# Sequence changes in a nanobody against a Shewanella DUF7035 protein

The target is a DUF7035 domain-containing protein from Shewanella ulleungensis, and the sequence may cover just one domain.

Target sequence: MLKLFNYLLLLFCISFDSIADDLTPPVLEGFEITTKNVDVSESSQQVTVLLTITDESSVQPPNVVAKSVLNDSSTGFGVVRLISGDNINGTWEVKLTVPKGATAGEWRVSLFPLTDIAGNSTSFGPGVQFDNSFFVGSNSSDLD

The starting design is a 112-residue nanobody (VHH) that the model cannot place reliably on the target.

Starting sequence: EVQLVESGGGLVQAGGSLRLSCVASGITISNDMLAWYRQPPGNERDWVATIFGTMTAYADSVKGRFTVSRDNAKNTLYLQMNSLEPEDTATYYCWDNLYQIWGQGTLVTVSS

Modelled complex:
């Protein structure tokens, strides 16, 4: 019953085995905030995050944002580009813009779950420890 | 004093639906990256769904069956669970990425 149907499934599973080799979610191999301090008193400033990501198929560009721990002040989603390697093994640069006059103090980077083109996803929950903080300086008169 | 409190768990038959709630107090969760995790009996805590702004992402095992949402006015995160299966049996936890805090969990049991 299944053997002839199973042969068609094996042909589609050879195609799906190439896709099924993509059943592993992307892996974050490295995470670094290269800009640990910025001063936005006179202008907006960029914070650069580097992500090294591997995947068996192809990871989609990462979505990264940062927020003040004090309020709703945020960068919005960063501008992403691949700076070395490829979508299977590569280093991604994300530039986050901290607005002029933004809330001073500690800000934290959040990484939305990574997704590959096969639909596999990786999330970064509490069991993952990485240095996700940077600090924003602003005019002393803007400090509460 | 900062708390996330889950509710809405219970016993449901396979094919059924539940809606979980996670109410925040001591913080405002409206623009935080928020997630649901679940811990099946005797297993590790697994990611279920994440919401940030209008973006959502789901674990493969729940795609098309579960929907994460939030109500900023009620400071509440939701998980709508449809077409429940016995493997969905777990304690469900909400999590706030910014503050790195968990709720205490709500148990969902799906009987066949």
């Amino acid at each position: 019953m299944l053997k002839l149907f199973n042969y068609l499934l094996l042909l589609f599973c050879i195609s799906f085995d190439s896709i099924a080799d993509d059943l592993t979610p992307p892996v974050l191999e490295g995470f670094e905030i290269t800009t640990k301090n910025v001063d936005v008193s006179e202008s907006s400033q960029q914070v650069t995050v580097l992500l090294t990501i591997t995947d068996e198929s192809s990871v989609q560009p990462p979505n990264v944002v940062a927020k003040s721990v004090l309020n709703d002040s945020s960068t919005g989603f960063g501008v992403v580009r691949l700076i070395s390697g490829d979508n299977i093994n590569g280093t991604w640069e994300v530039k986050l813009t901290v607005p002029k006059g933004a809330t001073a103090g500690e800000w934290r980077v959040s990484l939305f779950p990574l997704t590959d083109i096969a639909g596999n996803s990786t999330s970064f929950g509490p069991g993952v420890q990485f240095d996700n903080s940077f600090f924003v300086g602003s005019n002393s008169s803007d400090l509460d | 004093e900062v708390q996330l409190v889950e509710s809405g768990g219970g016993l449901v038959q396979a094919g059924g639906s539940l809606r979980l709630s996670c109410v925040a107090s001591g913080i405002t969760i409206s623009n935080d990256m928020l997630a649901w995790y679940r811990q099946p009996p005797g297993n590790e805590r697994d990611w279920v769904a994440t919401i940030f702004g209008t973006m959502t992402a789901y674990a493969d095992s729940v795609k098309g069956r579960f929907t994460v949402s939030r109500d900023n006015a009620k400071n509440t995160l939701y998980l709508q669970m449809n077409s429940l299966e016995p493997e969905d049996t777990a304690t469900y936890y909400c999590w706030d990425n910014l503050y790195q805090i968990w709720g205490q969990g709500t148990l969902v049991t799906v009987s066949s």

All structures and outcomes here are computed: a prediction of the interface, not an assay, decides each comparison. Numbering is sequential along each chain, without an antibody scheme. Target residues are identified as such, and all others are the binder's. Each trial is compared with the parent sequence, the best design so far.

## Trial 1

Two swaps go into CDR2: glutamine in place of Gly53 and lysine in place of Ala57. Without a reliable starting pose, neither old residue has known contacts.

Following these swaps, the binder is predicted to bind more strongly, and it becomes the parent sequence. Lys57 rests against target Phe112, while Gln53 only grazes target Ser74. Lysine's long hydrocarbon stem may suit the aromatic ring, but the credit cannot be divided between the swaps.

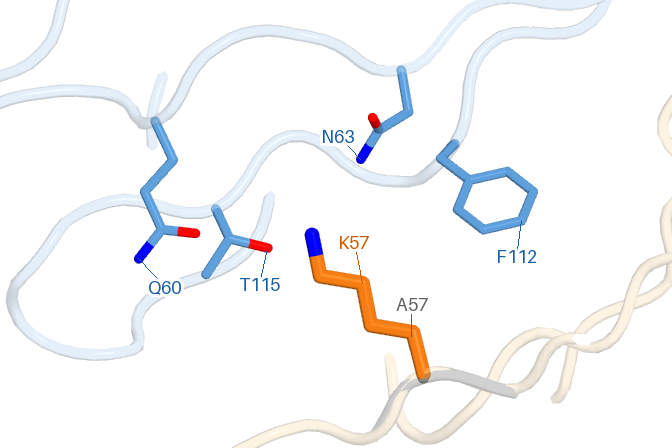
Lysine in place of Ala57 near target Phe112, with the old binder laid onto the new pose, the old side chain gray, the new one orange and target residues blue. Dashes in these pictures mark polar contacts in a single prediction; the text counts only contacts that most of the models share.

## Trial 2

Leucine goes in place of Phe52, a CDR2 residue lying against the target's Val65, Phe77 and Phe112.

This binder is a far stronger predicted hit and becomes the parent sequence. Leu52 touches the same hydrophobic patch, so its own contacts do not explain the gain. Elsewhere, Gln53 gains a hydrogen bond to the backbone of target Thr75, Asp32 meets target Lys67 and framework Tyr37 meets target Pro126, while Asn31 stops packing against target Asp72. Leucine may let this particular interface settle more comfortably.

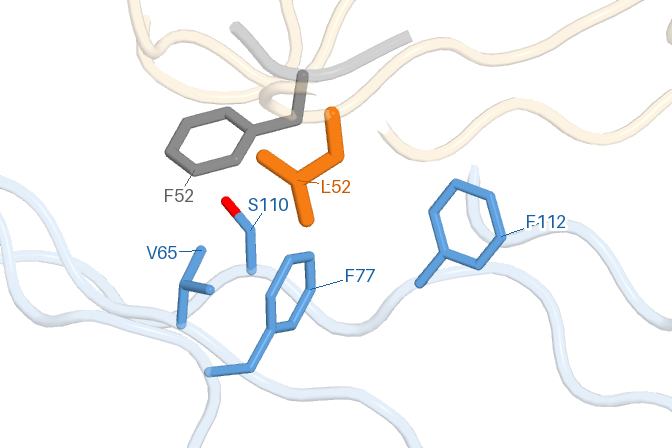
Leucine in place of Phe52, with target Val65, Phe77 and Phe112.

## Trial 3

Glutamine goes in place of Asp32 in CDR1, and histidine in place of Gln53. Asp32 forms a salt bridge with target Lys67. Gln53 hydrogen-bonds to the backbone of target Thr75 and leans on target Phe77.

In the prediction, the pair hurts binding badly, and the parent sequence stays. The variant has no dependable pose. Altering two polar anchors together may unsettle the loops, though either swap could be responsible.

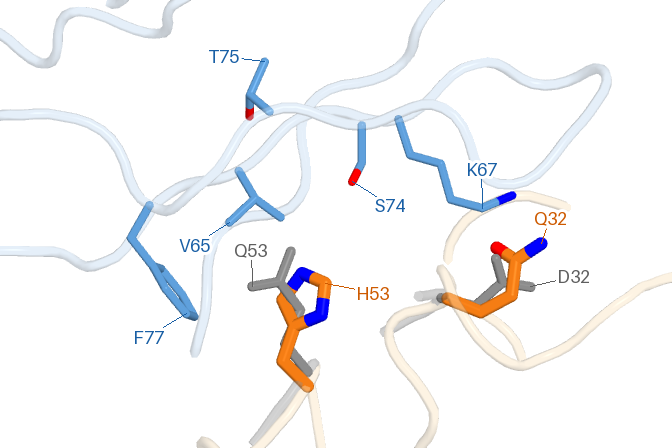
Histidine in place of Gln53 and glutamine in place of Asp32, laid onto the earlier design's pose near target Lys67, Thr75 and Phe77.

## Trial 4

Aspartate goes in place of Met55, which extends from CDR2 onto the target's Asn63, Phe77 and Phe112.

The variant's predicted binding is judged far worse, and the swap is dropped. The model no longer settles on a pose. A short, charged side chain probably cannot cover the aromatic rings as methionine does, and burying it would cost hydration.

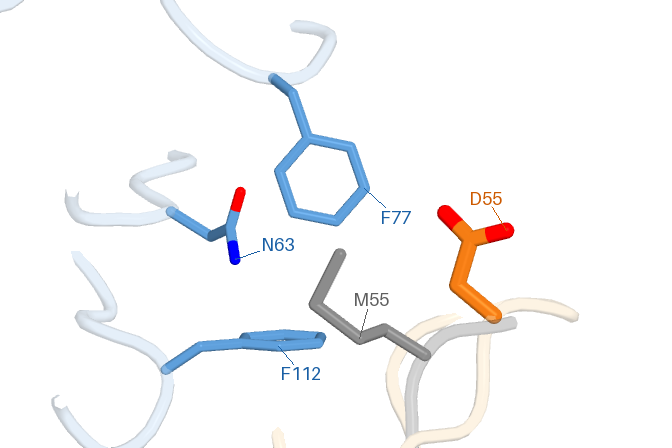
Aspartate in place of Met55, with target Asn63, Phe77 and Phe112.

## Trial 5

Serine goes in place of Thr50 in CDR2, and phenylalanine in place of Leu98 in CDR3. Thr50 touches target Phe112 and Pro113. Leu98 lies against target Arg108 and hydrogen-bonds to it through the backbone.

With these swaps, the binder is expected to bind much more weakly, so neither is kept. Ser50 retains threonine's partners. Phe98 spreads across target Lys67, Ser68, Val69 and Arg108 but lacks the backbone bond, and Asn31, Met33 and Tyr37 lose packing. The larger ring may displace its neighbors, although the missing methyl at position 50 could also matter.

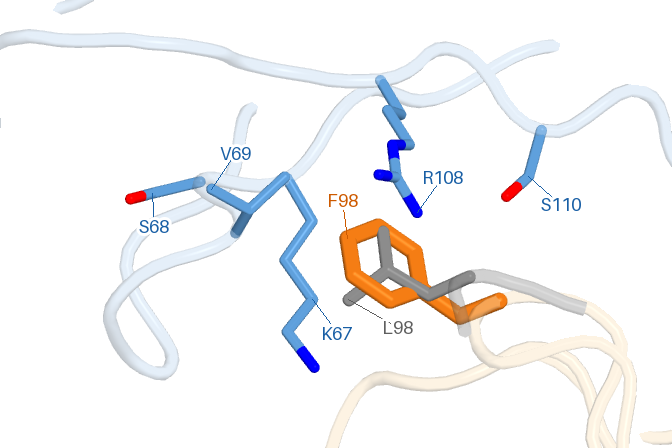
Phenylalanine in place of Leu98, with target Lys67, Ser68, Val69 and Arg108.

## Trial 6

Phenylalanine goes in place of Met33 in CDR1, and valine in place of Leu52. Met33 lies along the target strand at Ser110, Leu111 and Phe112, while Leu52 covers target Val65, Phe77 and Phe112.

The result is a far weaker predicted hit, and the parent sequence stands. Phe33 trades target Ser110 for Pro113, and Val52 reaches only target Phe112. Tyr37 and Arg45 gain framework contacts, but Asn31, Asp32 and Thr50 each lose ground. Valine may be too short for the patch, or the rigid ring may fit the strand poorly.

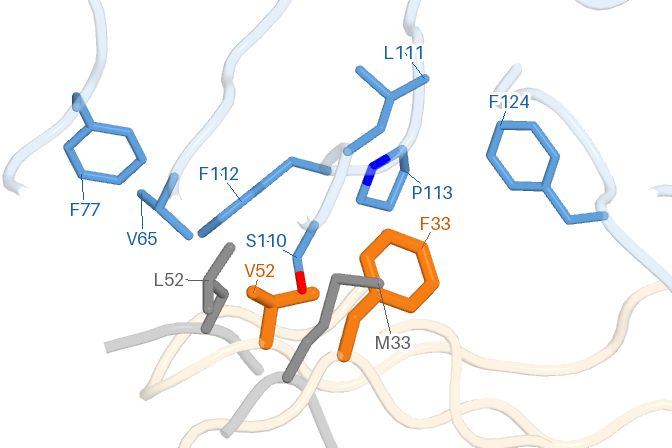
Phenylalanine in place of Met33 and valine in place of Leu52, with target Val65, Phe77 and Ser110 through Pro113.

## Trial 7

Asparagine goes in place of Asp32, and phenylalanine in place of Leu52. Asp32 is salt-bridged to target Lys67, and Leu52 sits on target Val65, Phe77 and Phe112.

Together the swaps help predicted binding, and both enter the parent sequence. The pose shifts: Asn32 hydrogen-bonds to target Lys67, and Phe52 touches target Val65 and Phe112. Asn31 now bonds to the side chain of target Asp72 instead of its backbone, Ser30 loses its bond there, and Arg45 gains a backbone bond to target Ser123.

This design differs from the lower-ranked trial 1 design only at position 32, so asparagine is favored over aspartate when Phe52 is present. A neutral amide may suit a surface carrying both charges.

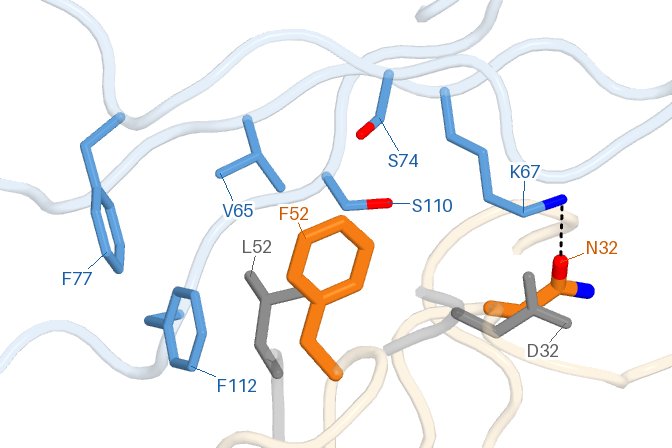
Phenylalanine in place of Leu52 and asparagine in place of Asp32, with target Val65, Lys67 and Phe112.

## Trial 8

Tryptophan goes in place of Lys57, which rests on target Phe112, and glutamine in place of Tyr99, a CDR3 residue touching target Val69.

Modelled binding is judged far worse, and both swaps are discarded. No trustworthy pose remains to explain why. The bulky indole may not fit where lysine does, or glutamine may replace the tyrosine ring poorly.

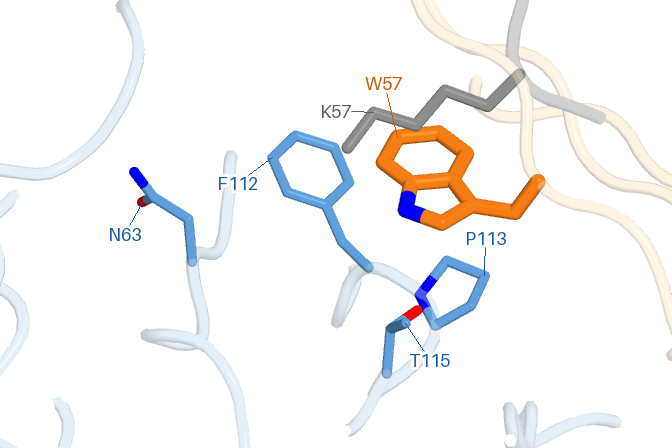
Tryptophan in place of Lys57, with target Asn63, Phe112, Pro113 and Thr115.

## Trial 9

Tyrosine goes in place of Asn31 in CDR1, and serine in place of Phe52. Asn31 touches and hydrogen-bonds to target Asp72, while Phe52 covers target Val65 and Phe112.

After these swaps, the binder is predicted to bind far more weakly, leaving the parent sequence unchanged. Tyr31 lies against target Lys67 and Asp72 without the hydrogen bond. Ser52 keeps only target Phe112, as valine did. Both the lost bond and the reduced hydrophobic cover plausibly contribute.

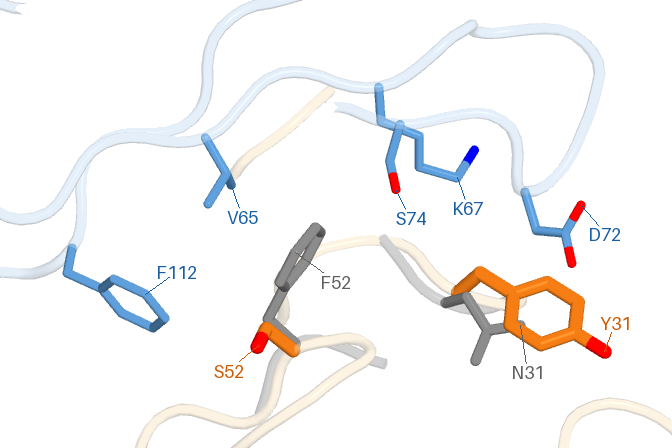
Tyrosine in place of Asn31 and serine in place of Phe52, with target Val65, Lys67, Asp72 and Phe112.

## Trial 10

Glutamine goes in place of Lys57, and isoleucine in place of Gln100 in CDR3. Lys57 touches target Phe112. Gln100 hydrogen-bonds to target Asn132 and the backbone of target Phe130.

This binder is a much weaker hit in the model and is set aside. Gln57 still meets target Phe112, but Ile100 only rests on target Gly127. Asn97 also loses its bond to the backbone of target Leu111, although Tyr37 gains one to that of target Ser123. Isoleucine's side chain cannot hydrogen-bond, which may loosen CDR3, but neither swap is tested alone.

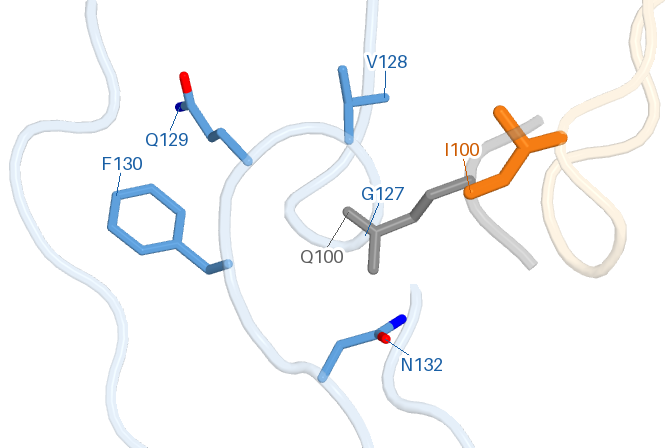
Isoleucine in place of Gln100, with target Gly127, Phe130 and Asn132.

## Trial 11

Alanine goes in place of Thr50, which touches target Phe112 and Pro113, and phenylalanine in place of Tyr99, which touches target Val69.

The pair greatly hurts computed binding and is not carried forward. Ala50 loses target Pro113, while Phe99 keeps target Val69 and adds target Arg108. Ser30 gains a bond to target Asp72. These modest changes do not explain so large a drop.

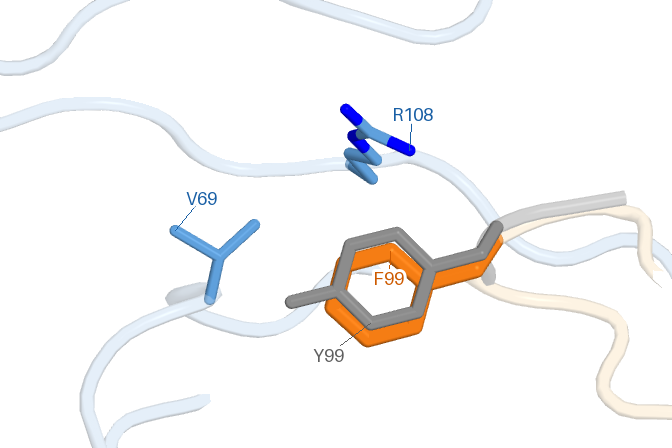
Phenylalanine in place of Tyr99, with target Val69 and Arg108.

## Trial 12

Glutamate goes in place of Asn31, the partner of target Asp72, and valine in place of Asn97. From CDR3, Asn97 hydrogen-bonds to target Ser110 and the backbone of target Leu111.

Predicted binding is judged worse, so the parent sequence stays. Glu31 touches target Asp72 without bonding, and Val97 merely brushes target Ser110. Asn32 loses its bond to target Lys67, and framework contacts shift from Arg45 toward Tyr37 and Trp47. Likely costs include adjacent negative charges and a nonpolar side chain facing the strand's polar groups.

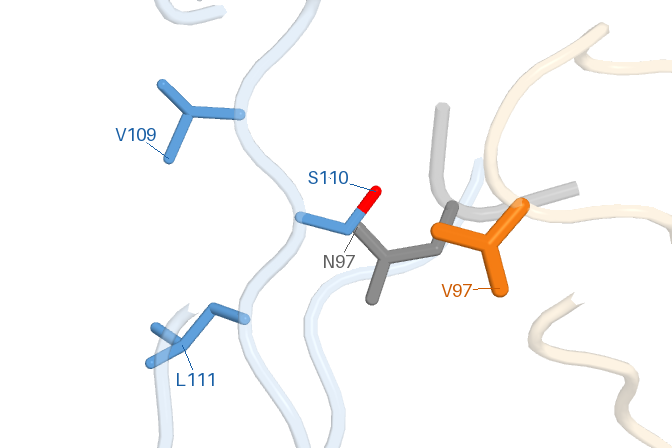
Valine in place of Asn97, with target Val109, Ser110 and Leu111.

## Trial 13

Serine goes in place of Asn31, which bonds to target Asp72, and glycine in place of Tyr99, which lies on target Val69.

With both swaps, the binder is expected to bind more weakly, and they are dropped. Ser31 touches target Asp72 without a hydrogen bond, and Gly99 scarcely reaches target Arg108. Tyr37 gains hydrogen bonds while Arg45 and Asn97 lose some. The smaller residues may leave both loops less well supported.

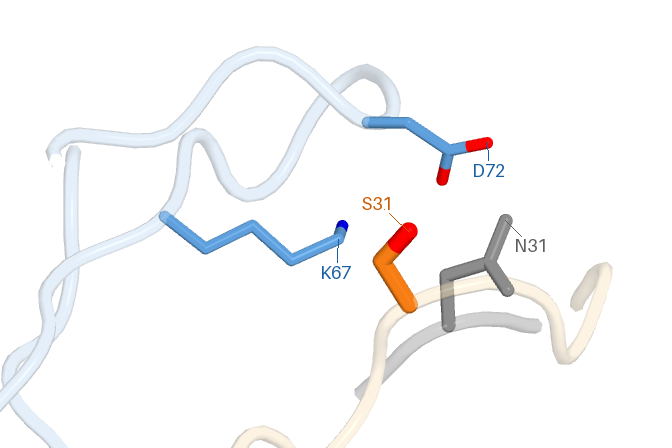
Serine in place of Asn31, with target Lys67 and Asp72.

## Trial 14

Arginine goes in place of Asn31, again changing the hydrogen-bond partner of target Asp72.

This binder is a far weaker predicted hit, and Asn31 stays. Despite its complementary charge, Arg31 forms no salt bridge and only skims target Asp72 and Lys67. Arg45 loses its bond to target Ser123, and framework Trp102 leaves target Phe124. Every replacement at position 31 has lacked the bond to target Asp72, suggesting that asparagine's geometry matters more than charge.

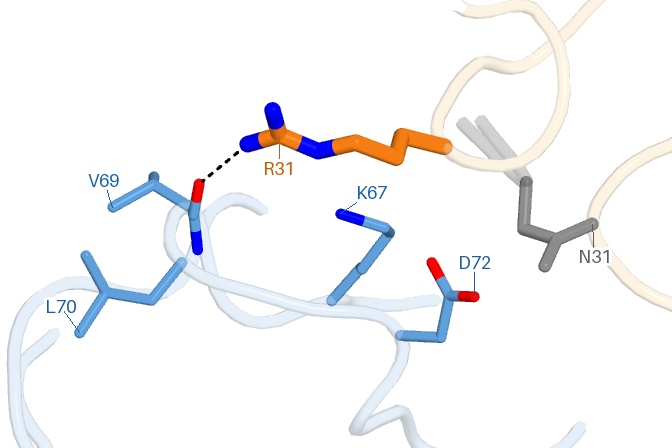
Arginine in place of Asn31, with target Lys67 and Asp72.

## Trial 15

Tyrosine goes in place of Gln100, which bonds to target Asn132 and the backbone of target Phe130.

The swap hurts modelled binding and is not kept. Tyr100 retains a bond to target Asn132 and leans on target Gln129, but loses the backbone bond. Asn31, Arg45 and Asn97 also lose hydrogen bonds, while Ser30 and Tyr37 gain them. Glutamine's slim amide seems to fit this loop better than tyrosine or isoleucine.

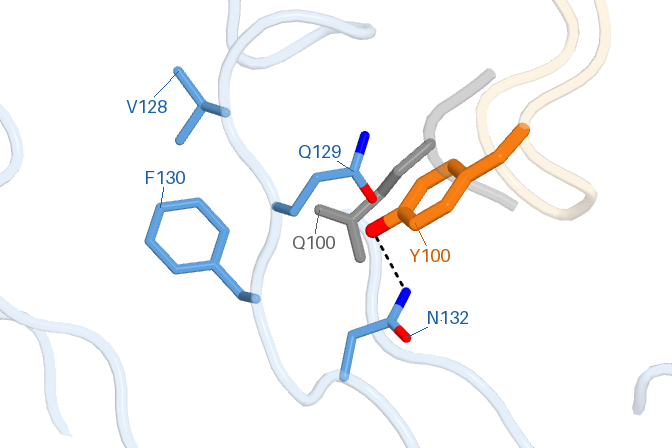
Tyrosine in place of Gln100, with target Gln129, Phe130 and Asn132.

## Trial 16

Tryptophan goes in place of Phe52, which rests on target Val65 and Phe112.

The variant's predicted binding is judged better, and it becomes the parent sequence. Trp52 keeps both partners and extends to target Lys67 and Ser74, though Asn97 loses its bond to target Ser110. The broad indole probably covers the hydrophobic patch while also reaching its more polar rim.

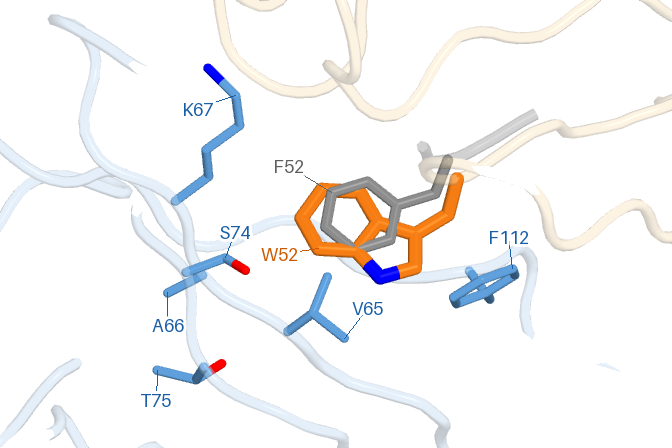
Tryptophan in place of Phe52, with target Val65, Lys67, Ser74 and Phe112.

## The final design

The trial 16 design is the best overall, carrying Asn32, Trp52, Gln53 and Lys57. It is predicted to bind far better than the starting design, and the model places it with confidence.

Final sequence: EVQLVESGGGLVQAGGSLRLSCVASGITISNNMLAWYRQPPGNERDWVATIWQTMTKYADSVKGRFTVSRDNAKNTLYLQMNSLEPEDTATYYCWDNLYQIWGQGTLVTVSS

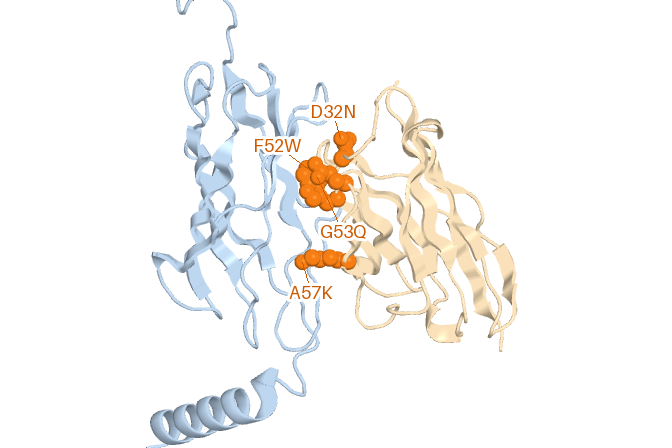
The whole final complex, with the target pale blue, the binder pale orange and side chains that differ from the start as orange spheres.

## What this target wants from a binder

The predictions favor hydrophobic cover around target Phe112, supplied by Met33, Thr50, Trp52 and the stem of Lys57, with Met55 on target Phe77. Position 52 does best with a side chain large enough to reach target Val65 too. Leucine beats phenylalanine alongside Asp32, and tryptophan beats it alongside Asn32, so size alone is no rule.

Around this patch, they favor neutral amides. Asn31, Asn32 and Gln53 bond to target Asp72, Lys67 and Ser74, respectively. Asn97 bonds to the backbone of target Leu111, and Gln100 to the target loop from Gln129 to Asn132. Leu98 and Tyr99 rest on target Arg108, while framework Tyr37, Arg45, Trp47 and Trp102 meet target Pro113 and the loop from Ser121 to Pro126.

The clearest swaps to avoid, each tested alone, are aspartate at 55, arginine at 31 and tyrosine at 100. The predictions also disfavor small residues at 50 and 52, added aromatic bulk at 33, 57 and 98, nonpolar replacements at 97 and 100, and replacing Tyr99, but that evidence comes from paired swaps and is less certain.